Edits to a nanobody directed at a STAS domain

The target is a STAS domain-containing protein from Streptomycetaceae, and its site spans a helix, a neighbouring strand and adjoining loops. All structures and binding effects described here are computed, and none has been measured.

Target sequence: MTSARPAAGLGVSALAGRPGLRLWGEIGLRTSRTWAGALESLPGLGGSARCVYLELSGVTFVDVAGATALALTAQGLDGGRRIIVHRPPPSLCRTLEMFWSDLAGIEVTA

Starting nanobody: DVQLQASGGGSVQAGGSLRLSCVASQNISDFVWMGWYRQVPGSQRERVALITSDGSAYAGSVEGRFTISRDNAKNSIYLQMNNLKPEDSAVYYCRAFDSGDYWGQGTQVTVSS

Modelled complex:
């Protein structure tokens, strides 16, 4: 497991044992390209599984544009597929609750 | 720094096949994902196929005709393109991502009817 932050202030790695990604750092303007690159893989992950996982316990902040990018990615998934977001920062939870409360493709877990 | 070298493009008649190769300068198991994109002049690059350790995904227009694969021992990914159509003509680029975002030089595919 790498502990070093990338130059962009957001790190990404594949999860072991399940389809998904682990991220750490901040999701904002300076890291938007790294975040977009990570999101690019989500529609293709999962194989036979209907869930794709994002581990965000190492992410301290998500701006509104970052939350929007995640929501739009979830809307683009095949019907019935979900992104399971584990331990997101409060900023992401607030944005999803405020603007995306009816979005079926994202499930937040603690 | 990461270098990606794509090859295998060329000219083929409709219905034919080509195999693209992309060799990385480092272990490809270190990337979160790799993939193939294509671009026709005047258009945005579009995703053709992606591969991770957990699976692969395809654009709808190529599903069933194209297969992405990887060979960790050769630090390579491949795109097997079967039943090619004139609409598949484009410059094809390989891409890799590990928090950094890396692109190879393109390889031209031309499919004539």
């Amino acid at each position: 497991m790498t502990s070093a932050r990338p130059a962009a202030g957001l790190g990404v790695s594949a999860l072991a044992g399940r389809p998904g990604l682990r991220l750490w750092g901040e999701i904002g303007l300076r890291t938007s390209r790294t975040w977009a690159g990570a999101l690019e893989s989500l529609p293709g992950l999962g194989g036979s599984a209907r869930c794709v996982y994002l581990e965000l316990s190492g992410v301290t902040f998500v701006d509104v544009a970052g939350a929007t990018a995640l929501a739009l990615t979830a809307q683009g998934l095949d019907g019935g597929r979900r992104i399971i977001v584990h331990r997101p920062p409060p900023s992401l939870c607030r944005t999803l609750e405020m603007f995306w409360s009816d979005l079926a493709g994202i499930e937040v877990t603690a | 720094d990461v270098q990606l070298q794509a090859s295998g493009g060329g000219s083929v008649q409709a219905g034919g096949s080509l195999r693209l190769s992309c060799v990385a300068s480092q272990n490809i198991s270190d990337f979160v994902w790799m993939g193939w994109y294509r671009q026709v002049p005047g258009s945005q690059r579009e995703r053709v196929a992606l591969i991770t350790s957990d699976g692969s995904a395809y654009a709808g227009s190529v599903e069933g005709r194209f297969t992405i694969s990887r060979d960790n021992a050769k630090n390579s990914i491949y795109l097997q393109m079967n039943n090619l159509k004139p609409e598949d003509s484009a410059v094809y680029y390989c891409r890799a991502f590990d928090s950094g975002d890396y692109w190879g030089q393109g390889t031209q595919v031309t499919v004539s009817s």

Residues are numbered sequentially along each chain, not by an antibody scheme. In the starting model, binder Val32 and Ser99 meet target Val12 on the strand, while binder Trp33, Phe97 and the CDR2 loop lie along the helix. The nanobody's framework residues Tyr37 and Arg47 hydrogen-bond to target Glu40. Each candidate is made from the best design so far and compared with it, and its edits are kept only where stated.

The first candidate combines T52Y in CDR2 with S99Y in CDR3. Binder Thr52 rests on target Leu45, and Ser99 hydrogen-bonds to target Val12 and Thr34. The pair is predicted to be strongly deleterious, and no reliable binding mode emerges. Either aromatic ring could crowd a space that suits a small side chain.

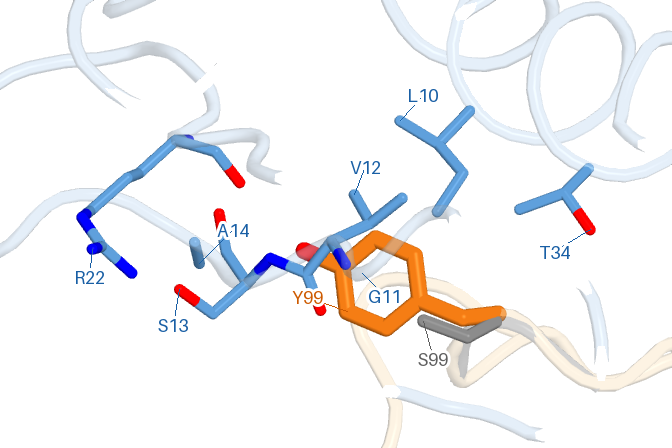
S99Y is overlaid on the earlier pose near target Val12 and Thr34, with the old side chain gray, the new one orange and target residues blue. The close-ups each come from a single predicted structure, whose polar contacts are dashed; only those that persist from model to model count as bonds in the text.

S29E alters a CDR1 serine that has no lasting contact with the target. The edit is predicted to be neutral and is not kept. The glutamate also stays clear, so its charge probably faces solvent.

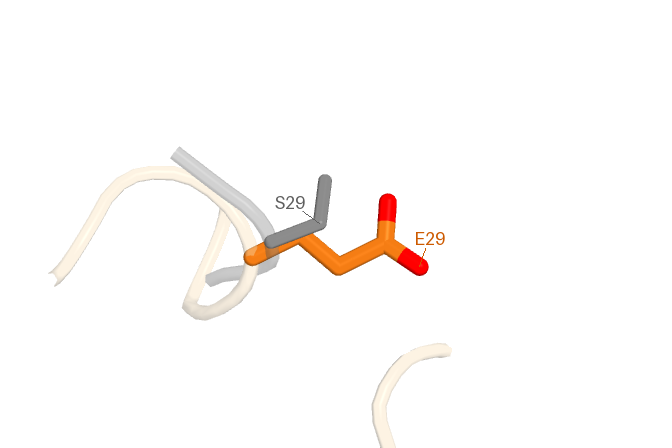
S29E is shown with no target residue close enough to draw.

W33F and D54T come next. Binder Trp33 lies against target Glu40 and Ser41 and hydrogen-bonds to the Gly37 backbone, while binder Asp54 only grazes the region around target Pro19 and Leu45. This candidate ranks higher and becomes the best design so far. Phe33 retains the contact with target Ser41, Thr54 hydrogen-bonds to the backbone of target Gly46, and binder Gly55 gains a main-chain bond to target Gly44. A closer fit of CDR2 at the helix end may explain the gain, but neither edit can be credited alone.

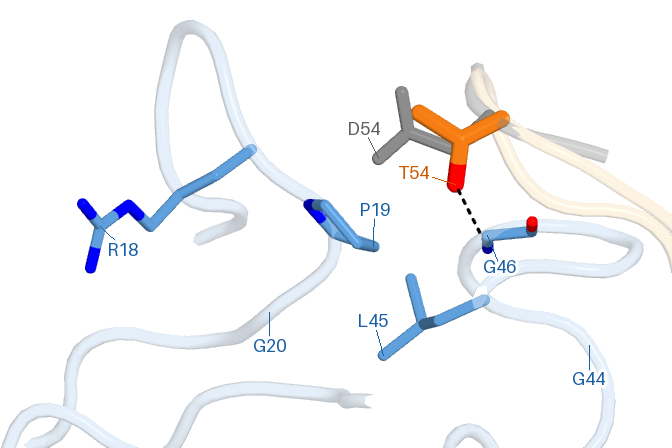
D54T is shown with target Pro19, Gly44, Leu45 and Gly46.

R95N and S99G both alter polar residues in CDR3. Arg95 forms a salt bridge with target Glu40, and Ser99 bonds to target Val12 and Thr34. Together they are predicted to be very damaging, leaving the nanobody without a dependable placement. Asparagine cannot supply the positive charge and glycine has no hydroxyl, so either loss could matter.

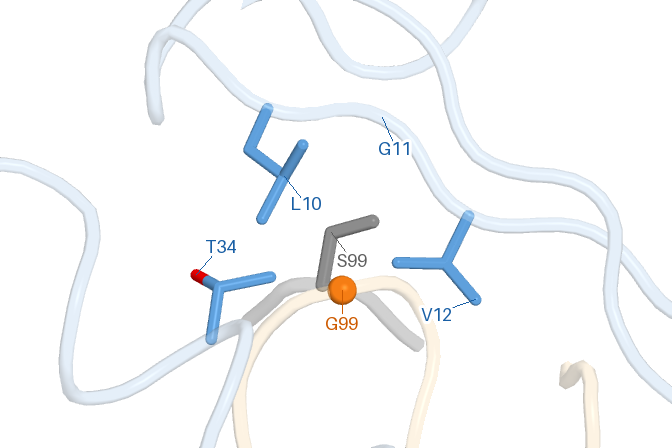
S99G is shown with target Leu10, Gly11, Val12 and Thr34.

Another candidate pairs L50S with D98M. Binder Leu50 sits against target Glu40, whereas Asp98 only brushes target Val12. It ranks much lower, and its position on the target is uncertain. Serine would give up most of the leucine's packing surface, although the methionine may share responsibility.

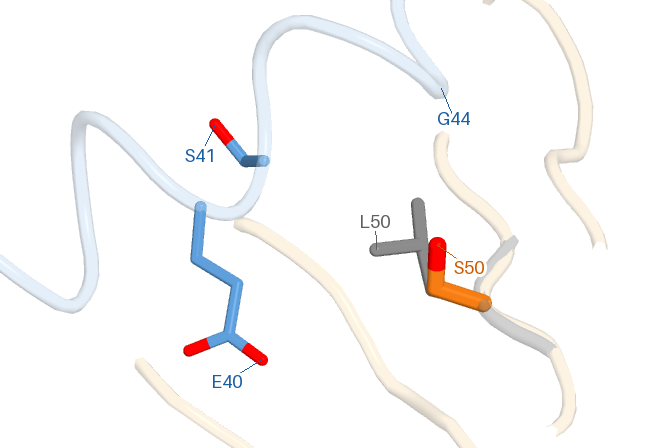
L50S is overlaid on the earlier pose beside target Glu40, Ser41 and Gly44.

T54G removes the binder side chain that hydrogen-bonds to the backbone of target Gly46. The edit is predicted to be harmful. Gly54 makes a main-chain bond to target Gly47 instead, and binder Val32 loses its contact with target Val12. In this pose, the new bond apparently does not make up for those losses.

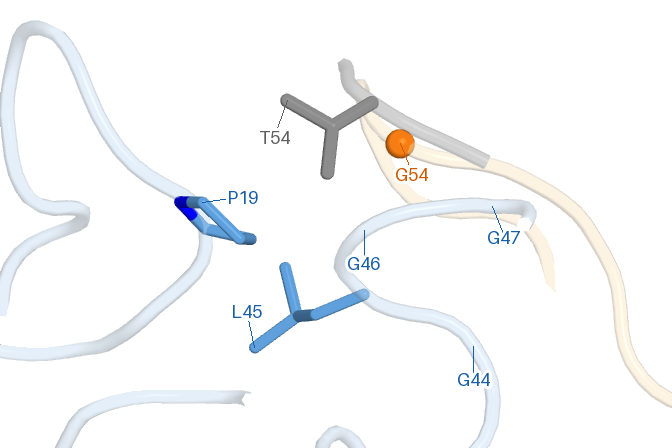
T54G is shown with target Gly44, Leu45, Gly46 and Gly47.

T52D is tried with D101N. Binder Thr52 now lies against target Gly44 and Leu45 and bonds to the Gly44 backbone, while Asp101 skims target Arg33. The result ranks far worse, with no convincing complex. A carboxylate may be poorly suited to a spot beside a leucine and a backbone carbonyl, though its effect cannot be separated from that of D101N.

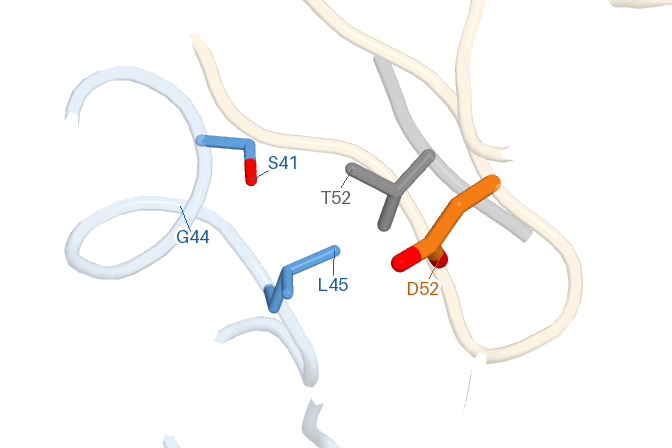
T52D is shown with target Ser41, Gly44 and Leu45.

F33L replaces the binder ring that rests on target Ser41. This single edit is predicted to be highly deleterious, and the model no longer settles on a pose. Tryptophan and phenylalanine both support a complex, which suggests that this part of the helix favors a flat aromatic face over a branched chain.

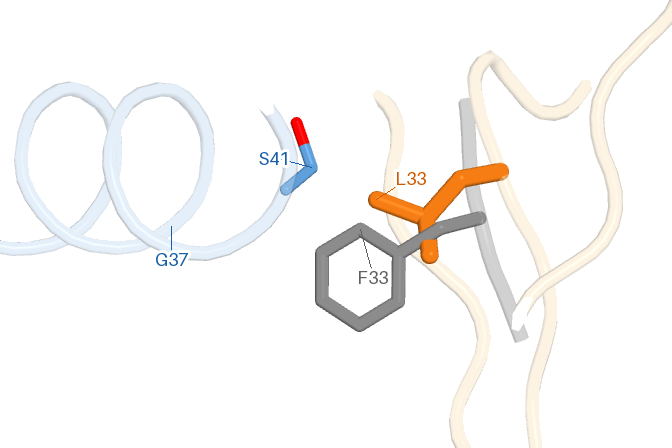
F33L is shown with target Gly37 and Ser41.

L50N and T52I change the CDR2 residues that touch target Glu40 and target Gly44 and Leu45, respectively. The combination ranks far lower and cannot be placed with confidence. Asparagine makes a hydrophobic position polar, and isoleucine removes a hydrogen-bonding hydroxyl, so both are plausible causes.

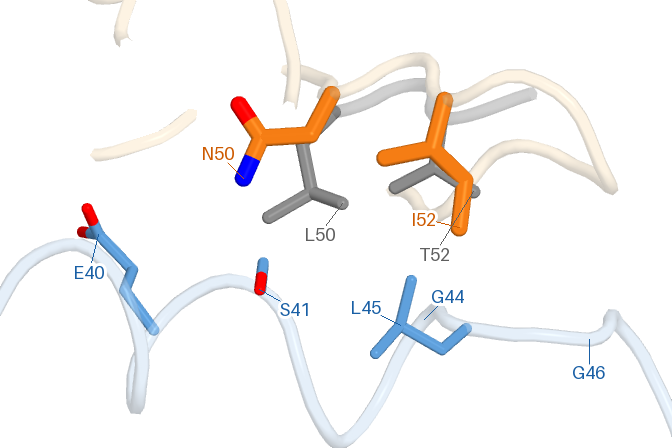
L50N and T52I are shown with target Glu40, Ser41, Gly44 and Leu45.

The next candidate carries L50D and D101T, at binder positions that pack against target Glu40 and lightly touch target Arg33, respectively. It is predicted to be severely damaging, with no well-defined pose. Asp50 would put a negative charge next to target Glu40, a likely source of repulsion, but the second edit may contribute.

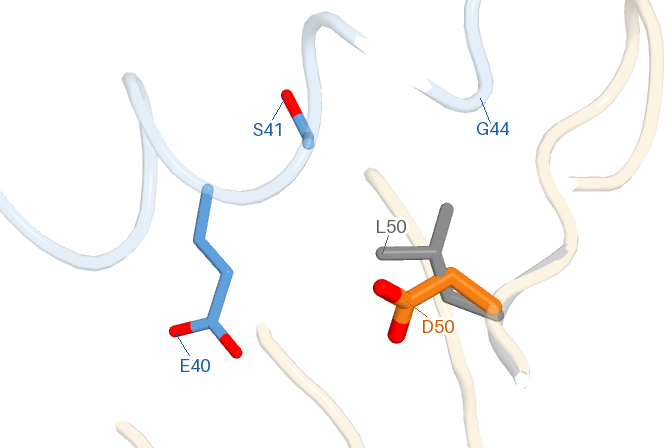
L50D is overlaid on the earlier pose beside target Glu40, Ser41 and Gly44.

G55S adds a side chain to the CDR2 glycine whose backbone bonds to target Gly44. The edit is predicted to be beneficial and is carried forward. The pose shifts, and Ser55 itself has no persistent contact. Binder Thr52 and Thr54 lose their bonds to target Gly44 and Gly46, and Thr52 leaves target Leu45. In exchange, binder Val32 reaches target Ala14, and binder Arg47 packs against target Glu40 and forms a salt bridge with it. Serine permits fewer backbone conformations than glycine, so it may act indirectly by reshaping the loop.

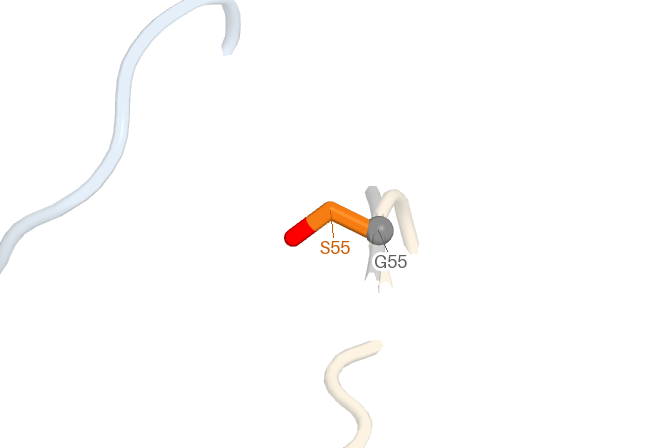
G55S is shown with the old binder laid onto the new pose and no target residue close enough to draw.

D30E and F31E alter CDR1 residues that make no regular contact with the target. The pair ranks much worse and yields no trustworthy arrangement. The contacts do not explain this, though losing the phenylalanine might unsettle the loop.

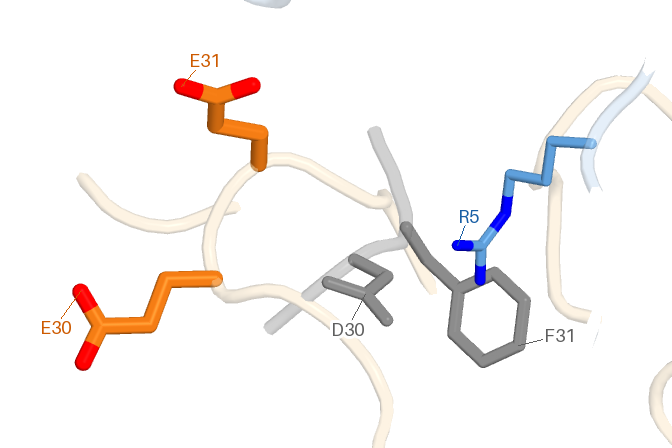
D30E and F31E are overlaid on the earlier pose near target Arg5.

M34S is then combined with T54G. Binder Met34 has no stable target contact, and in the shifted pose Thr54 only grazes target Leu15. The pair is predicted to be advantageous and gives a new best design so far. Neither new residue holds a contact, while binder Arg47 stops packing on target Glu40 and binder Ser99 loses a bond to the backbone of target Leu10. These changes do not account for the gain. T54G ranked lower on its own earlier, so the difference may lie in M34S or in the threonine no longer having a bond to lose.

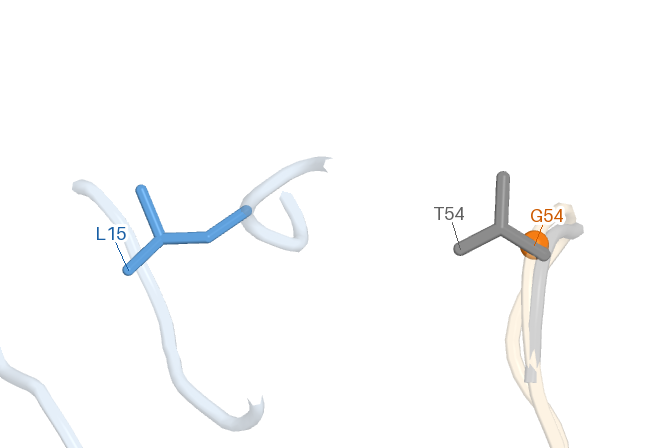
T54G is shown with target Leu15.

D30I puts a hydrophobic side chain in place of a CDR1 aspartate that has no consistent target partner. It is predicted to be very harmful. Ile30 finds no partner either, but binder Arg47 loses its contact with target Pro43, and binder Arg95 loses its bond to the backbone of target Gly37. The effect therefore seems indirect, perhaps passing through the shape of CDR1.

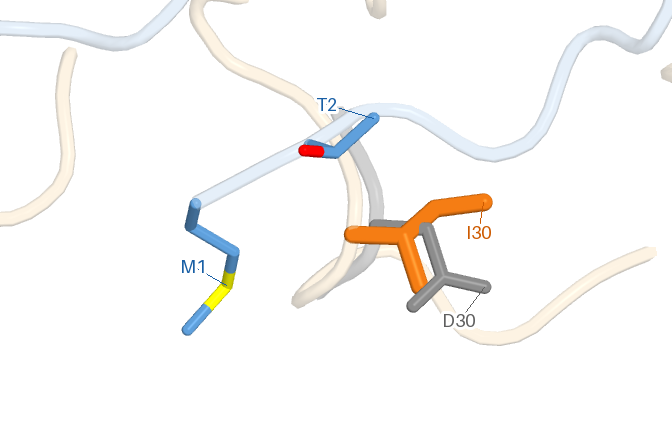
D30I is shown with target Met1 and Thr2.

D30E returns, this time with L50I. Binder Asp30 remains free of steady contacts, while Leu50 now lies across target Ser41, Gly44 and Leu45. Conservative as both edits are, the candidate ranks far lower and its pose is unresolved. Isoleucine branches closer to the backbone and may fit the helix less well, but the change at position 30 could also be responsible.

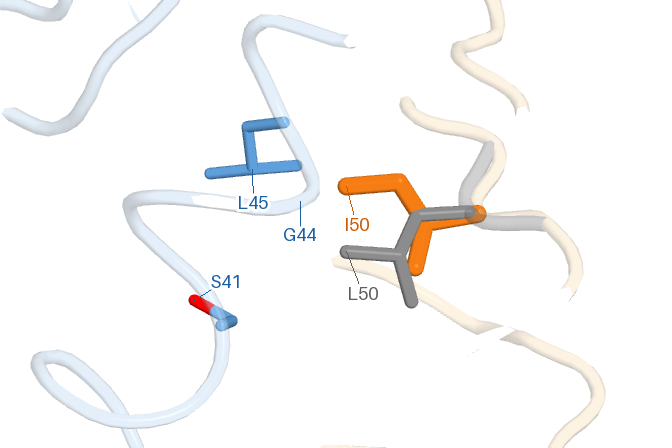
L50I is overlaid on the earlier pose beside target Ser41, Gly44 and Leu45.

F97L changes the CDR3 ring that covers target Val12, Thr34, Gly37 and Ala38. The substitution is predicted to be strongly damaging, and no credible complex results. These small target residues probably form a shallow hollow between strand and helix that leucine cannot fill as well.

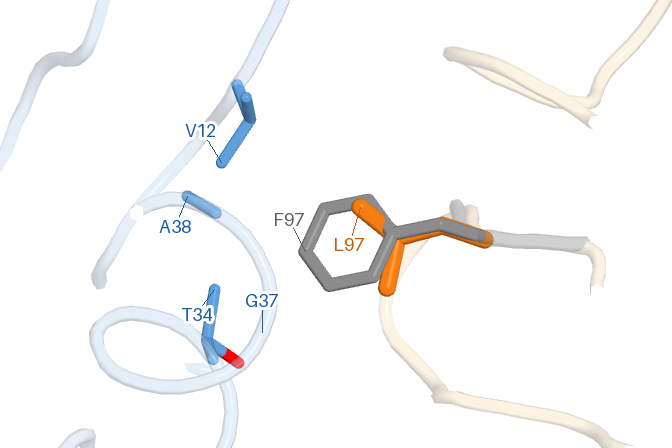
F97L is overlaid on the earlier pose among target Val12, Thr34, Gly37 and Ala38.

S99I enlarges a binder residue whose backbone hydrogen-bonds to target Thr34. It ranks much worse, without a reliable pose. A branched side chain may keep the backbone from approaching closely. Tyrosine and glycine also fared badly here, albeit alongside other edits, which is consistent with a preference for serine's small polar side chain.

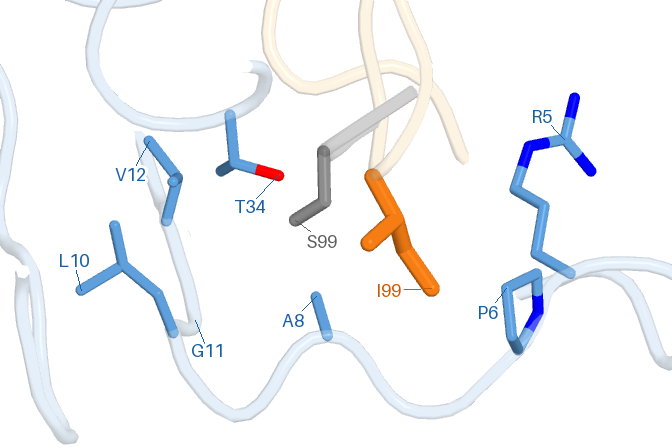
S99I is overlaid on the earlier pose near target Leu10, Gly11, Val12 and Thr34.

F97Y is paired with D101K. Binder Phe97 occupies the patch between target Val12 and Ala38, and Asp101 just reaches target Gly37. The edits are predicted to be highly deleterious, and the placement becomes uncertain. The hollow may have no room for an added hydroxyl, or the charge reversal may disturb CDR3.

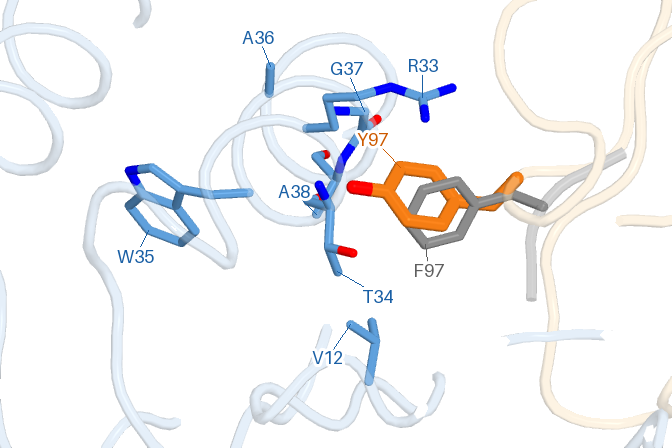
F97Y is overlaid on the earlier pose among target Val12, Thr34, Gly37 and Ala38.

D98Y replaces a binder aspartate that makes only glancing contact with target Arg5. This candidate ranks far lower and has no dependable binding mode. So slight a contact hardly explains the result, though a bulky ring between binder Phe97 and Ser99 could distort the loop.

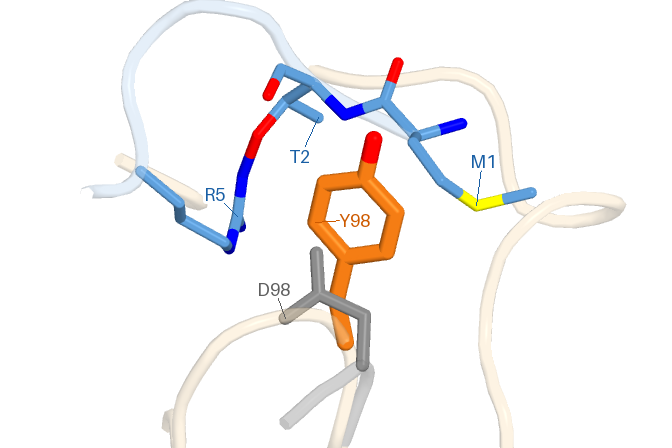
D98Y is overlaid on the earlier pose near target Met1, Thr2 and Arg5.

The best design overall is the one obtained with M34S and T54G. Relative to the start it carries W33F, M34S, D54G and G55S. It ranks far higher than the starting nanobody, and its interface is predicted with confidence.

Final nanobody: DVQLQASGGGSVQAGGSLRLSCVASQNISDFVFSGWYRQVPGSQRERVALITSGSSAYAGSVEGRFTISRDNAKNSIYLQMNNLKPEDSAVYYCRAFDSGDYWGQGTQVTVSS

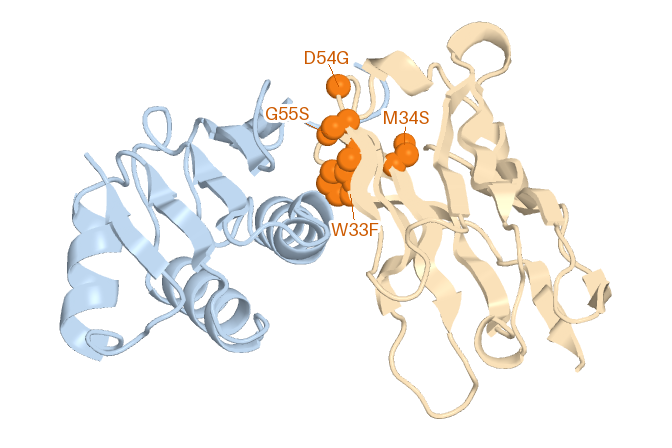
The whole final complex is shown with the target pale blue, the binder pale orange and side chains that differ from the start as orange spheres.

For this target, the predictions favor aromatic rings against the small residues of the helix: binder Phe97 over target Val12, Thr34, Gly37 and Ala38, and binder Phe33 on target Ser41. Leucine substitutes for neither. Target Glu40 is the polar focus, met by binder Arg47 and Arg95 through salt bridges and by Tyr37 through a hydrogen bond, although none of these is tested alone. Binder Leu50 and Ala57 cover the helix end around target Leu45, while binder Val32 and Thr52 rest on the strand at target Ala14. A small serine at binder position 99 suits the backbone bond to target Thr34, and in the shifted pose CDR2 does well with Gly54 and Ser55, neither of which needs a direct contact.

The predictions argue against bulk at binder positions 98 and 99. They also disfavor replacing Leu50, Thr52 or Asp101, with less certainty because those edits always come in pairs. Nor does a lack of contact make a position free to change: binder position 29 tolerates glutamate, but isoleucine in place of the neighbouring Asp30 is predicted to weaken binding greatly.